# Shaping a minibinder against a fungal glutaredoxin-like protein

A phenylalanine sits in a surface loop of this fungal glutaredoxin-like protein, its greasy ring flanked by two acidic residues. A 75-residue minibinder is modelled against this site, and each design below alters the current lead, the best binder so far. All structures and outcomes are computed predictions, not laboratory measurements.

Target sequence: MKATSSLRQLALRLTLFTRANCSLCDDAKAVLERTRNTRRFEYTEIDVMVTGYDKWKALYEFDTPVVHVDQAQELKERASQGEGTTAQAKKLMHRFTEAQLRATMDEVEHNKAVIR

Starting binder: QRRSDLDSGSPEWQEWMKRKQRLLKLLLRLAKREFRENGGSKRFIRDARRFLIEELDREPENAEYFFQRVRRDVQ

This is the structural model for those sequences.
């Protein structure tokens, strides 16, 4: 699916935490790309080694890749408060399959009131 | 308790991650001192790698990155 004005209304936002020279991160990108052929979601990458991401570097530098799966509306609300995704987000780490990613996405998409 | 056994959004997962990060920071300081002072003995590297993988639940690739980071930091 290509981006349109309806993308700002997608249910999910996936954030991939990466670093350079990370073969596991390349594998995760391939999984995300294959999943995106059949499921739509907002997508952002964060290189944890970039200046300004010290919190994420401290948490994930030695655990990349990490994928946070968030409800997109929840992140928009948090962004209005100067925040984004958090360490409490549902996540997959290290190695994961399309099936595992889809299962996590389904869980987050259908569990909106309780998670808040 | 393994990371895969916990709900990634739960308070239990958060406590496990906090403990793991504390141990990782300690190991990083110890490794930098070992490499700076002794060049990184084979025994230290073997034991630290095993700890990273078995106790801190790291993939081998991330354990090797840990040593790359240590070497870079002490140069």
């Amino acid at each position: 699916m290509k981006a349109t004005s309806s993308l700002r209304q997608l249910a999910l936002r996936l954030t991939l935490f990466t670093r350079a020279n990370c073969s596991l991160c390349d594998d995760a990108k391939a999984v995300l790309e294959r999943t995106r052929n059949t499921r739509r979601f907002e997508y952002t990458e964060i290189d944890v080694m970039v200046t300004g991401y010290d919190k994420w570097k401290a948490l994930y530098e030695f655990d990349t890749p990490v994928v946070h799966v968030d409800q997109a509306q929840e992140l928009k609300e948090r962004a209005s408060q100067g925040e984004g995704t958090t360490a409490q987000a549902k996540k997959l780490m290290h190695r994961f399959t399309e099936a595992q990613l889809r299962a996590t996405m389904d869980e987050v998409e259908h569990n909106k009131a309780v998670i808040r | 308790q393994r990371r895969s056994d916990l709900d990634s959004g739960s308070p239990e997962w958060q406590e496990w991650m906090k403990r793991k990060q504390r141990l990782l920071k300690l190991l990083l300081r110890l490794a930098k001192r070992e490499f700076r002072e002794n060049g990184g003995s084979k025994r230290f590297i073997r034991d630290a790698r095993r700890f990273l993988i078995e106790e801190l639940d790291r993939e081998p690739e991330n354990a090797e990155y840990f040593f790359q980071r240590v070497r870079r930091d002490v140069q």

The phenylalanine is target F62, between E61 and D63. The binder approaches it with helices 1 and 3 and two loop segments.

## 1. Q14→R

Binder Q14, in helix 1, hydrogen-bonds to the backbone of target A87 and rests against Q88. With arginine, predicted binding is essentially unchanged, and the lead stays. The Q88 contact survives without the hydrogen bond, suggesting that bond contributes little.

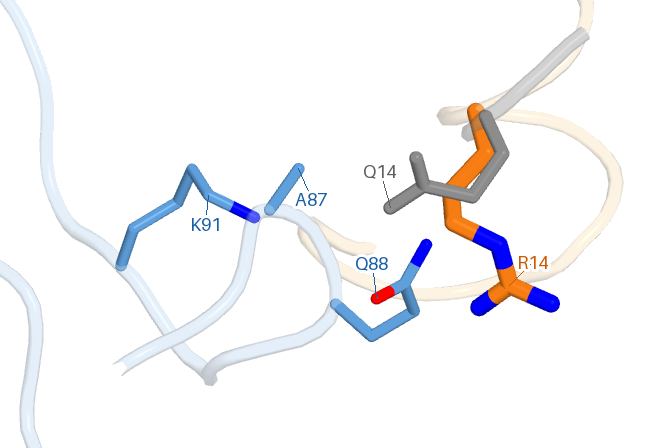
Q14→R beside target A87, Q88 and K91, with the old side chain gray, the new one orange and target residues blue. Each close-up shows one of several predicted models, with close polar atoms joined by dashes; the text goes by what most predictions agree on, which may be fewer bonds.

## 2. R3→M

In the binder's N-terminal loop, R3 forms a salt bridge with target D63, touches M93 and hydrogen-bonds to H94. Methionine leaves predicted binding about level and is not adopted. It makes no lasting target contact, so arginine's interactions seem dispensable in this design.

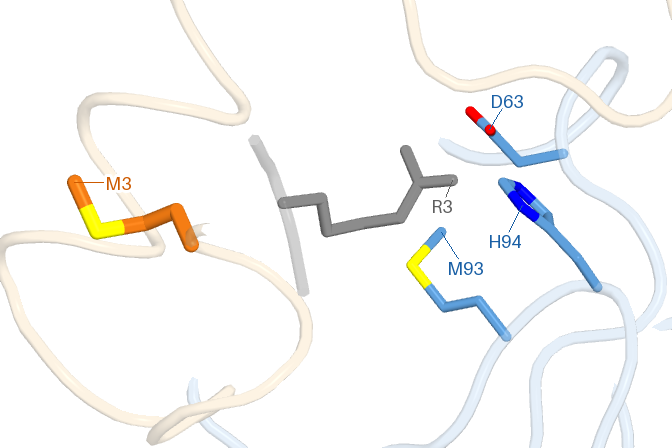
R3→M with target D63, M93 and H94.

## 3. R69→A

Binder R69, in helix 3, pairs with target E61 and lies against F62, close to the like-charged K57. Predicted binding is weaker with alanine. It still touches F62, but the salt bridge disappears, as do those from binder R3 and D7. Pairing with target E61 probably outweighs any repulsion from K57.

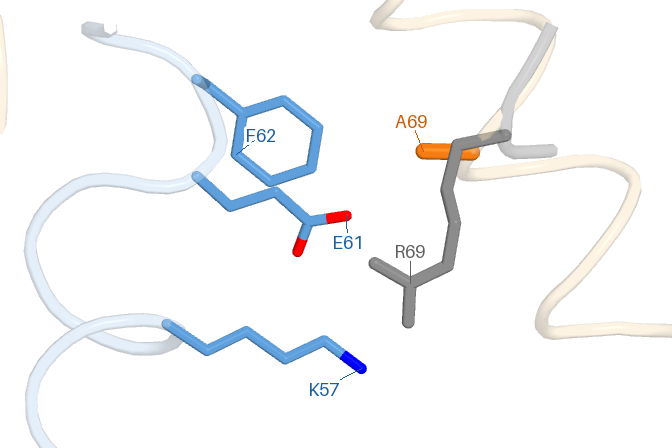
R69→A with target K57, E61 and F62.

## 4. Q21→E

Binder Q21, in helix 1, hydrogen-bonds to the backbone of target L59. Glutamate gives stronger predicted binding and becomes part of the lead. It loses that bond and only grazes target A58, so the contacts do not explain the gain.

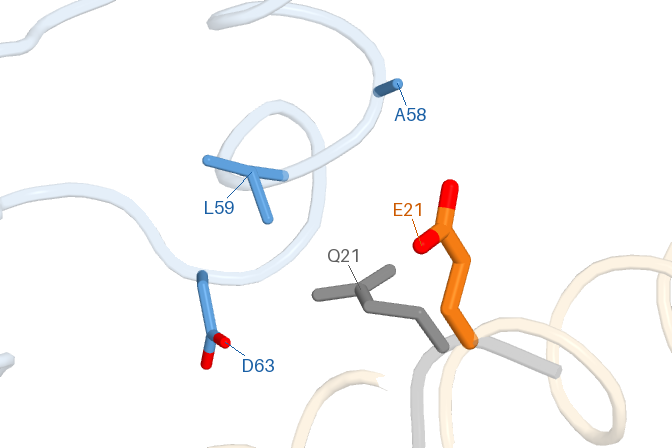
Q21→E with target A58, L59 and D63.

## 5. E59→Y

From the loop before helix 3, binder E59 touches target L24 and H94 and forms a salt bridge with R95. Tyrosine makes predicted binding much weaker. It touches the same residues without the charge pairing, while binder R3 loses target D63 and M93. The rigid ring may be awkward to accommodate.

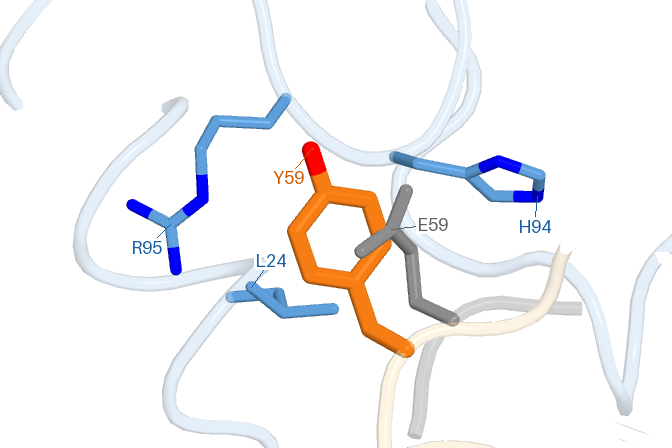
E59→Y with target L24, H94 and R95.

## 6. N62→Y

Binder N62, in helix 3, hydrogen-bonds to target R19 and the T64 backbone while nestling against F62 and D63. Predicted binding falls sharply with tyrosine. No reliable placement of the binder emerges, plausibly because a large ring cannot fit where a small amide makes close polar contacts.

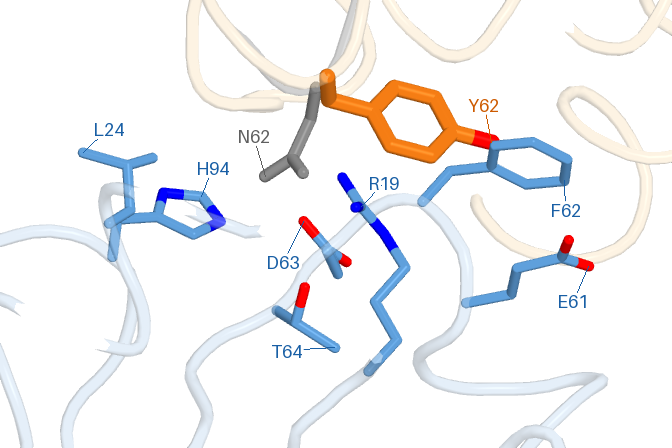
N62→Y laid onto the earlier pose, with target residues including R19, F62, D63 and T64.

## 7. R69→Y

Tyrosine replaces binder R69, the partner of target E61 and neighbor of F62. The result is far weaker predicted binding. The ring meets F62, but the salt bridge is gone and the binder shifts, its own E61 leaving target R95 for C22 and S23. Aromatic contact apparently cannot replace the charge.

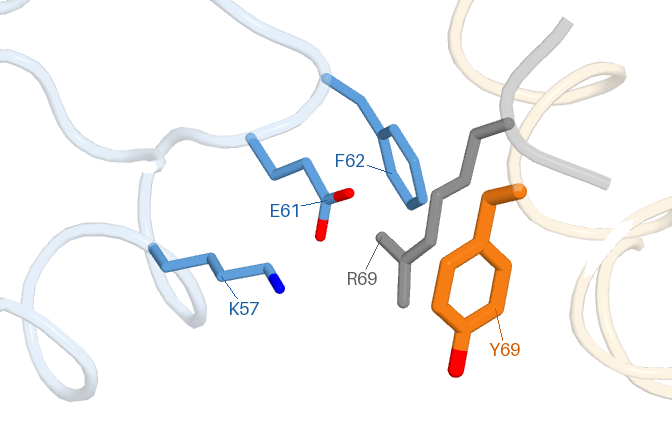
R69→Y with target K57, E61 and F62.

## 8. R3→K

Binder R3, here pairing with target D63 and touching M93, becomes lysine. Predicted binding is much weaker. Lysine keeps the positive charge but trades those contacts for a hydrogen bond to target H94. Since methionine lost them harmlessly, the size of this drop is unexplained.

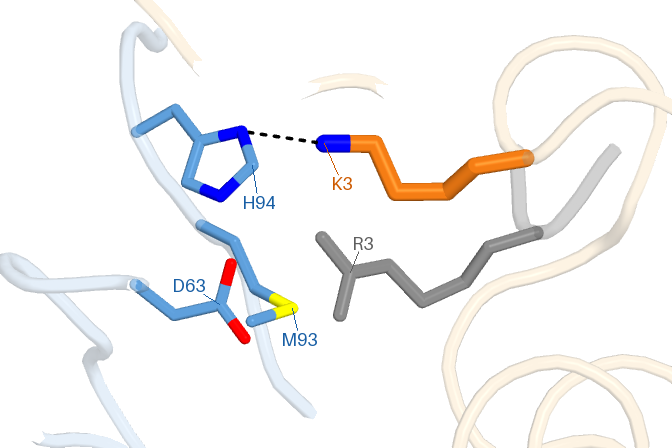
R3→K with target D63, M93 and H94.

## 9. R69→H

Histidine takes the place of binder R69, beside target E61 and F62. Predicted binding weakens greatly, and the binder's position becomes uncertain. Shorter and mostly neutral, histidine probably shares the problem of alanine and tyrosine: it cannot deliver a positive charge to target E61.

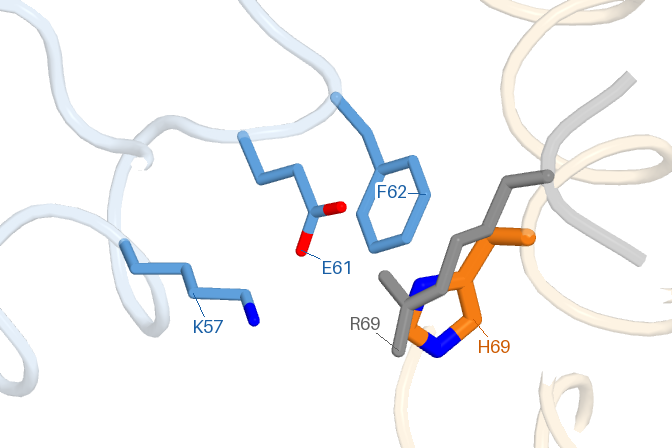
R69→H with target K57, E61 and F62.

## 10. E59→M

Binder E59, which touches target L24 and H94 and pairs with R95, becomes methionine. Predicted binding is stronger, and the substitution joins the lead. Methionine lies against all of these residues without a salt bridge. Tyrosine did too, so the likely advantage is a slim, flexible nonpolar chain that adapts to the surface.

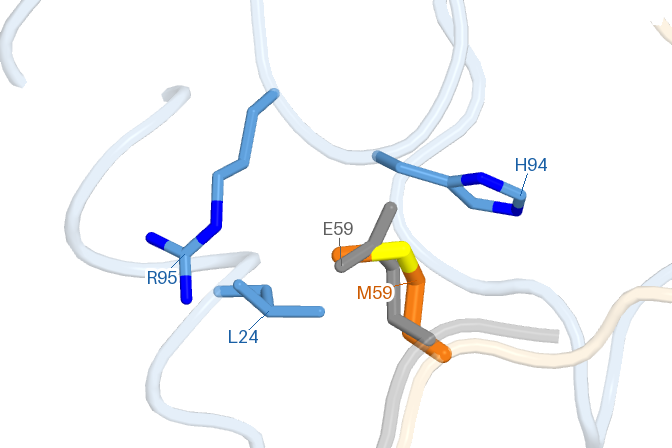
E59→M with target L24, H94 and R95.

## 11. Y65→Q

Binder Y65, in helix 3, lies against target R19, E61 and F62 and hydrogen-bonds to E61. With glutamine, predicted binding is far weaker, and no dependable complex is modelled. Glutamine can hydrogen-bond too, so the ring's broad surface is probably what it lacks.

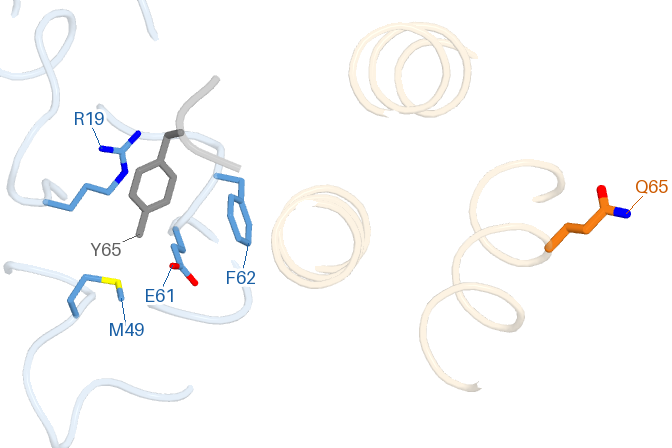
Y65→Q laid onto the earlier pose, with target R19, M49, E61 and F62.

## 12. R3→E

In the current lead, binder R3 holds just its salt bridge to target D63. Reversing the charge weakens predicted binding. Glutamate finds no stable partner, and binder Q14 loses target Q88. Repulsion from D63 may contribute, though it cannot explain why lysine also fared poorly.

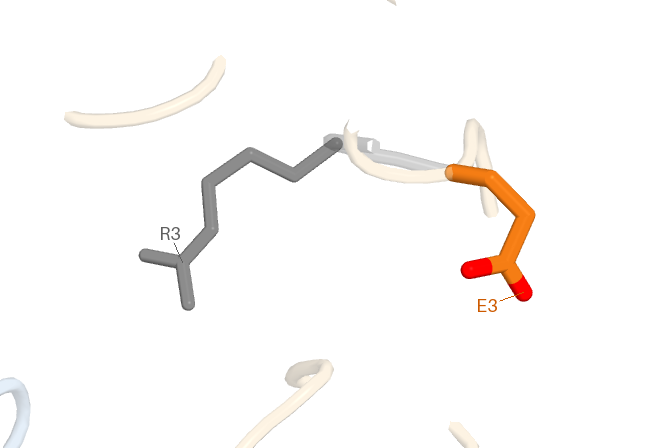
R3→E with the old binder laid onto the new pose and no target residue near enough to draw.

## 13. G9→T

Binder G9, in the N-terminal loop, brushes target A87, Q88, A89 and K91. Threonine yields weaker predicted binding. It contacts target K90, but binder Q14 and N62 lose their hydrogen bonds to target Q88 and R19. A branched residue may restrict a loop that benefits from glycine's freedom.

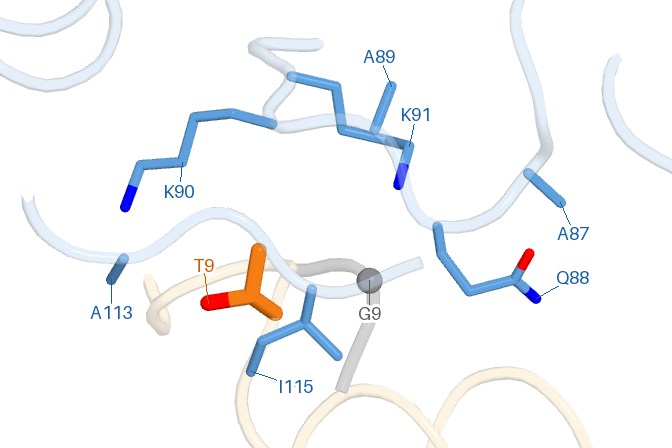
G9→T with target residues including A87, Q88, A89, K90 and K91.

## 14. E21→Q

Binder E21, lightly touching target A58, reverts to glutamine. Predicted binding hardly moves, so the lead keeps glutamate. Glutamine hydrogen-bonds to the backbone of target A58 and L59 without evident benefit. Glutamate's earlier advantage may therefore depend on the rest of the design.

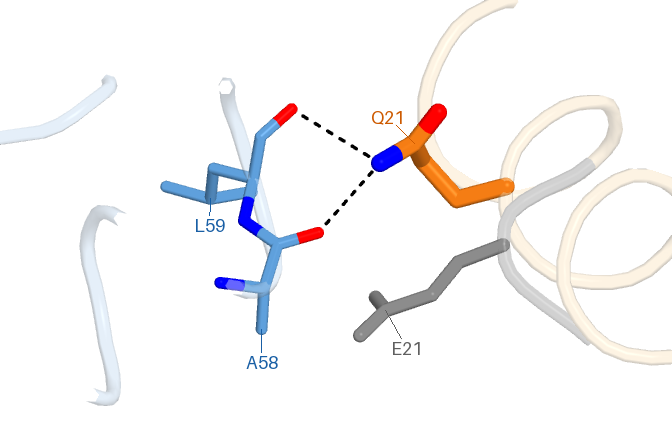
E21→Q with target A58 and L59.

## 15. F66→Y

Binder F66, in helix 3, presses against target F62. Tyrosine brings a large loss of predicted binding and leaves the docking uncertain. Only a hydroxyl is added, which suggests a snug, nonpolar spot with no room or partner for it.

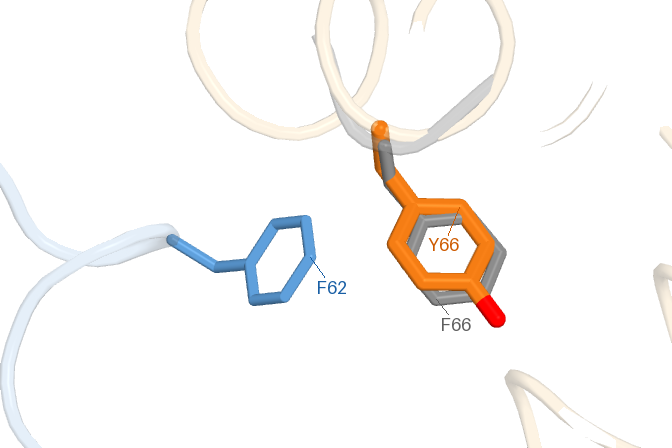
F66→Y laid onto the earlier pose, with target F62.

## 16. E61→W

Binder E61, in helix 3, touches target L24 and forms a salt bridge with R95. Predicted binding is much weaker with tryptophan, and the model offers no trustworthy arrangement. Lost charge and added bulk could each be responsible.

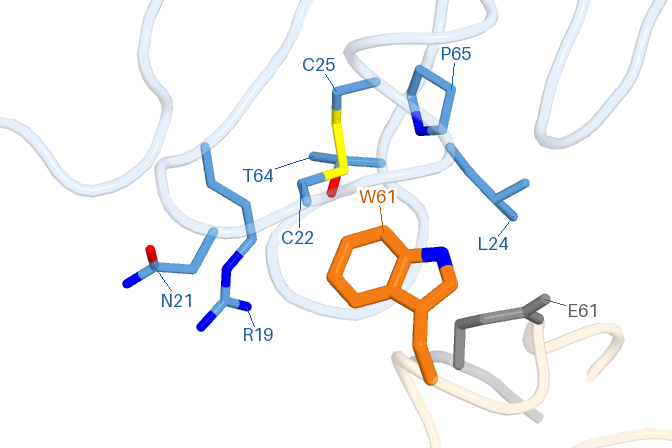
E61→W with target residues including R19, C22, L24 and T64.

## 17. R3→I

Isoleucine replaces binder R3, the partner of target D63. Predicted binding drops steeply. Isoleucine keeps no regular target contact, and binder M59 loses target R95. Methionine, tried in the starting design, was equally detached yet tolerated, so losing the salt bridge is not a full explanation.

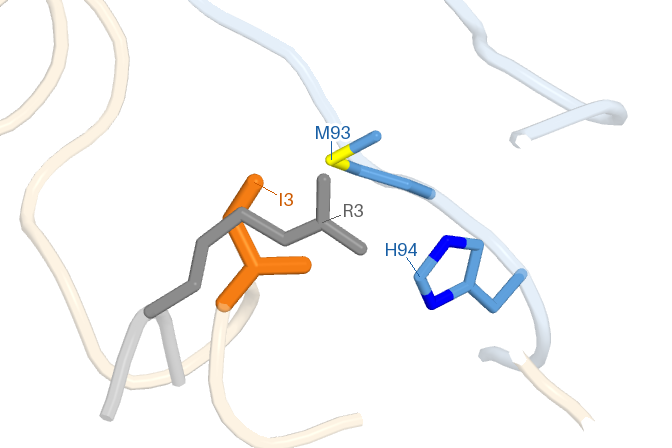
R3→I with the old binder laid onto the new pose, near target M93 and H94.

## 18. R58→T

Binder R58, in the loop before helix 3, leans against target D63 and forms a salt bridge with it. Threonine strengthens predicted binding and enters the lead. It only skims target F62, but binder K20 now pairs with D63, while M17 meets target Y60 and E21 settles against A58. The shorter side chain may let helix 1 sit closer.

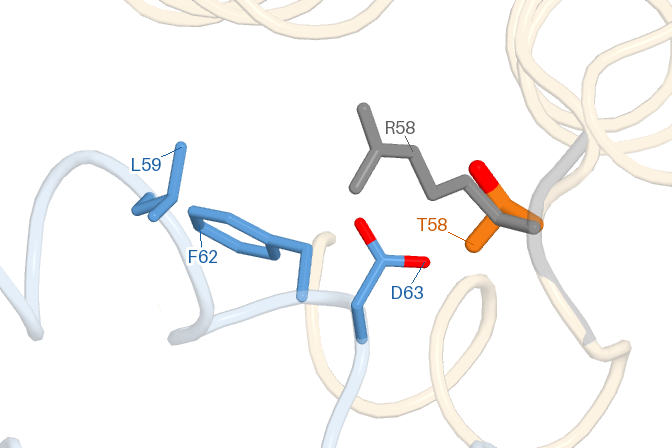
R58→T with target L59, F62 and D63.

## What this target wants

The best design carries Q21→E, E59→M and R58→T. Its predicted binding is far stronger than the starting binder's, and its interface is modelled with confidence.

Final binder: QRRSDLDSGSPEWQEWMKRKERLLKLLLRLAKREFRENGGSKRFIRDARRFLIEELDTMPENAEYFFQRVRRDVQ

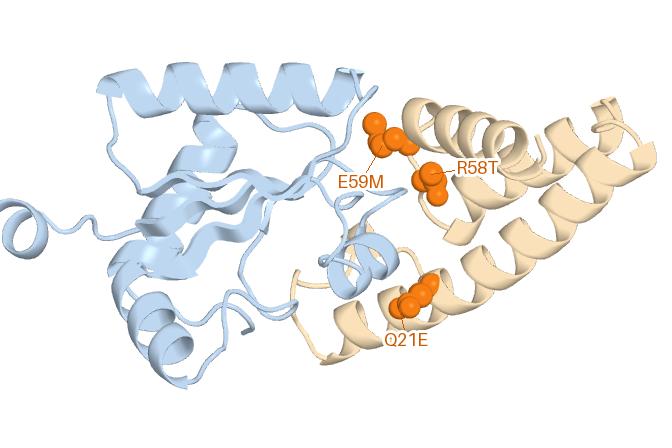
The final complex, with the target pale blue, the binder pale orange and the substituted side chains as orange spheres.

The predictions favor surrounding target F62 with nonpolar surface, supplied by binder L24, L28, Y65 and F66. Of these, only the aromatic pair was varied, and the results support keeping the ring at 65 and avoiding a hydroxyl at 66. Beside them, the small amide of binder N62 hydrogen-bonds to target R19 and the backbone of F62 and T64.

Charge appears most useful at binder R69, facing target E61, and perhaps at binder E61, facing target R95. Salt bridges are not always preferred, however: flexible methionine suits binder position 59, against target L24, H94 and R95, and short threonine suits 58, with binder K20 pairing with target D63 instead.

The predictions also favor keeping binder G9 and R3, although the reason for R3 remains unclear, while positions 14 and 21 tolerate the polar alternatives tried. They argue against large rings at binder positions 59, 61, 62 and 69.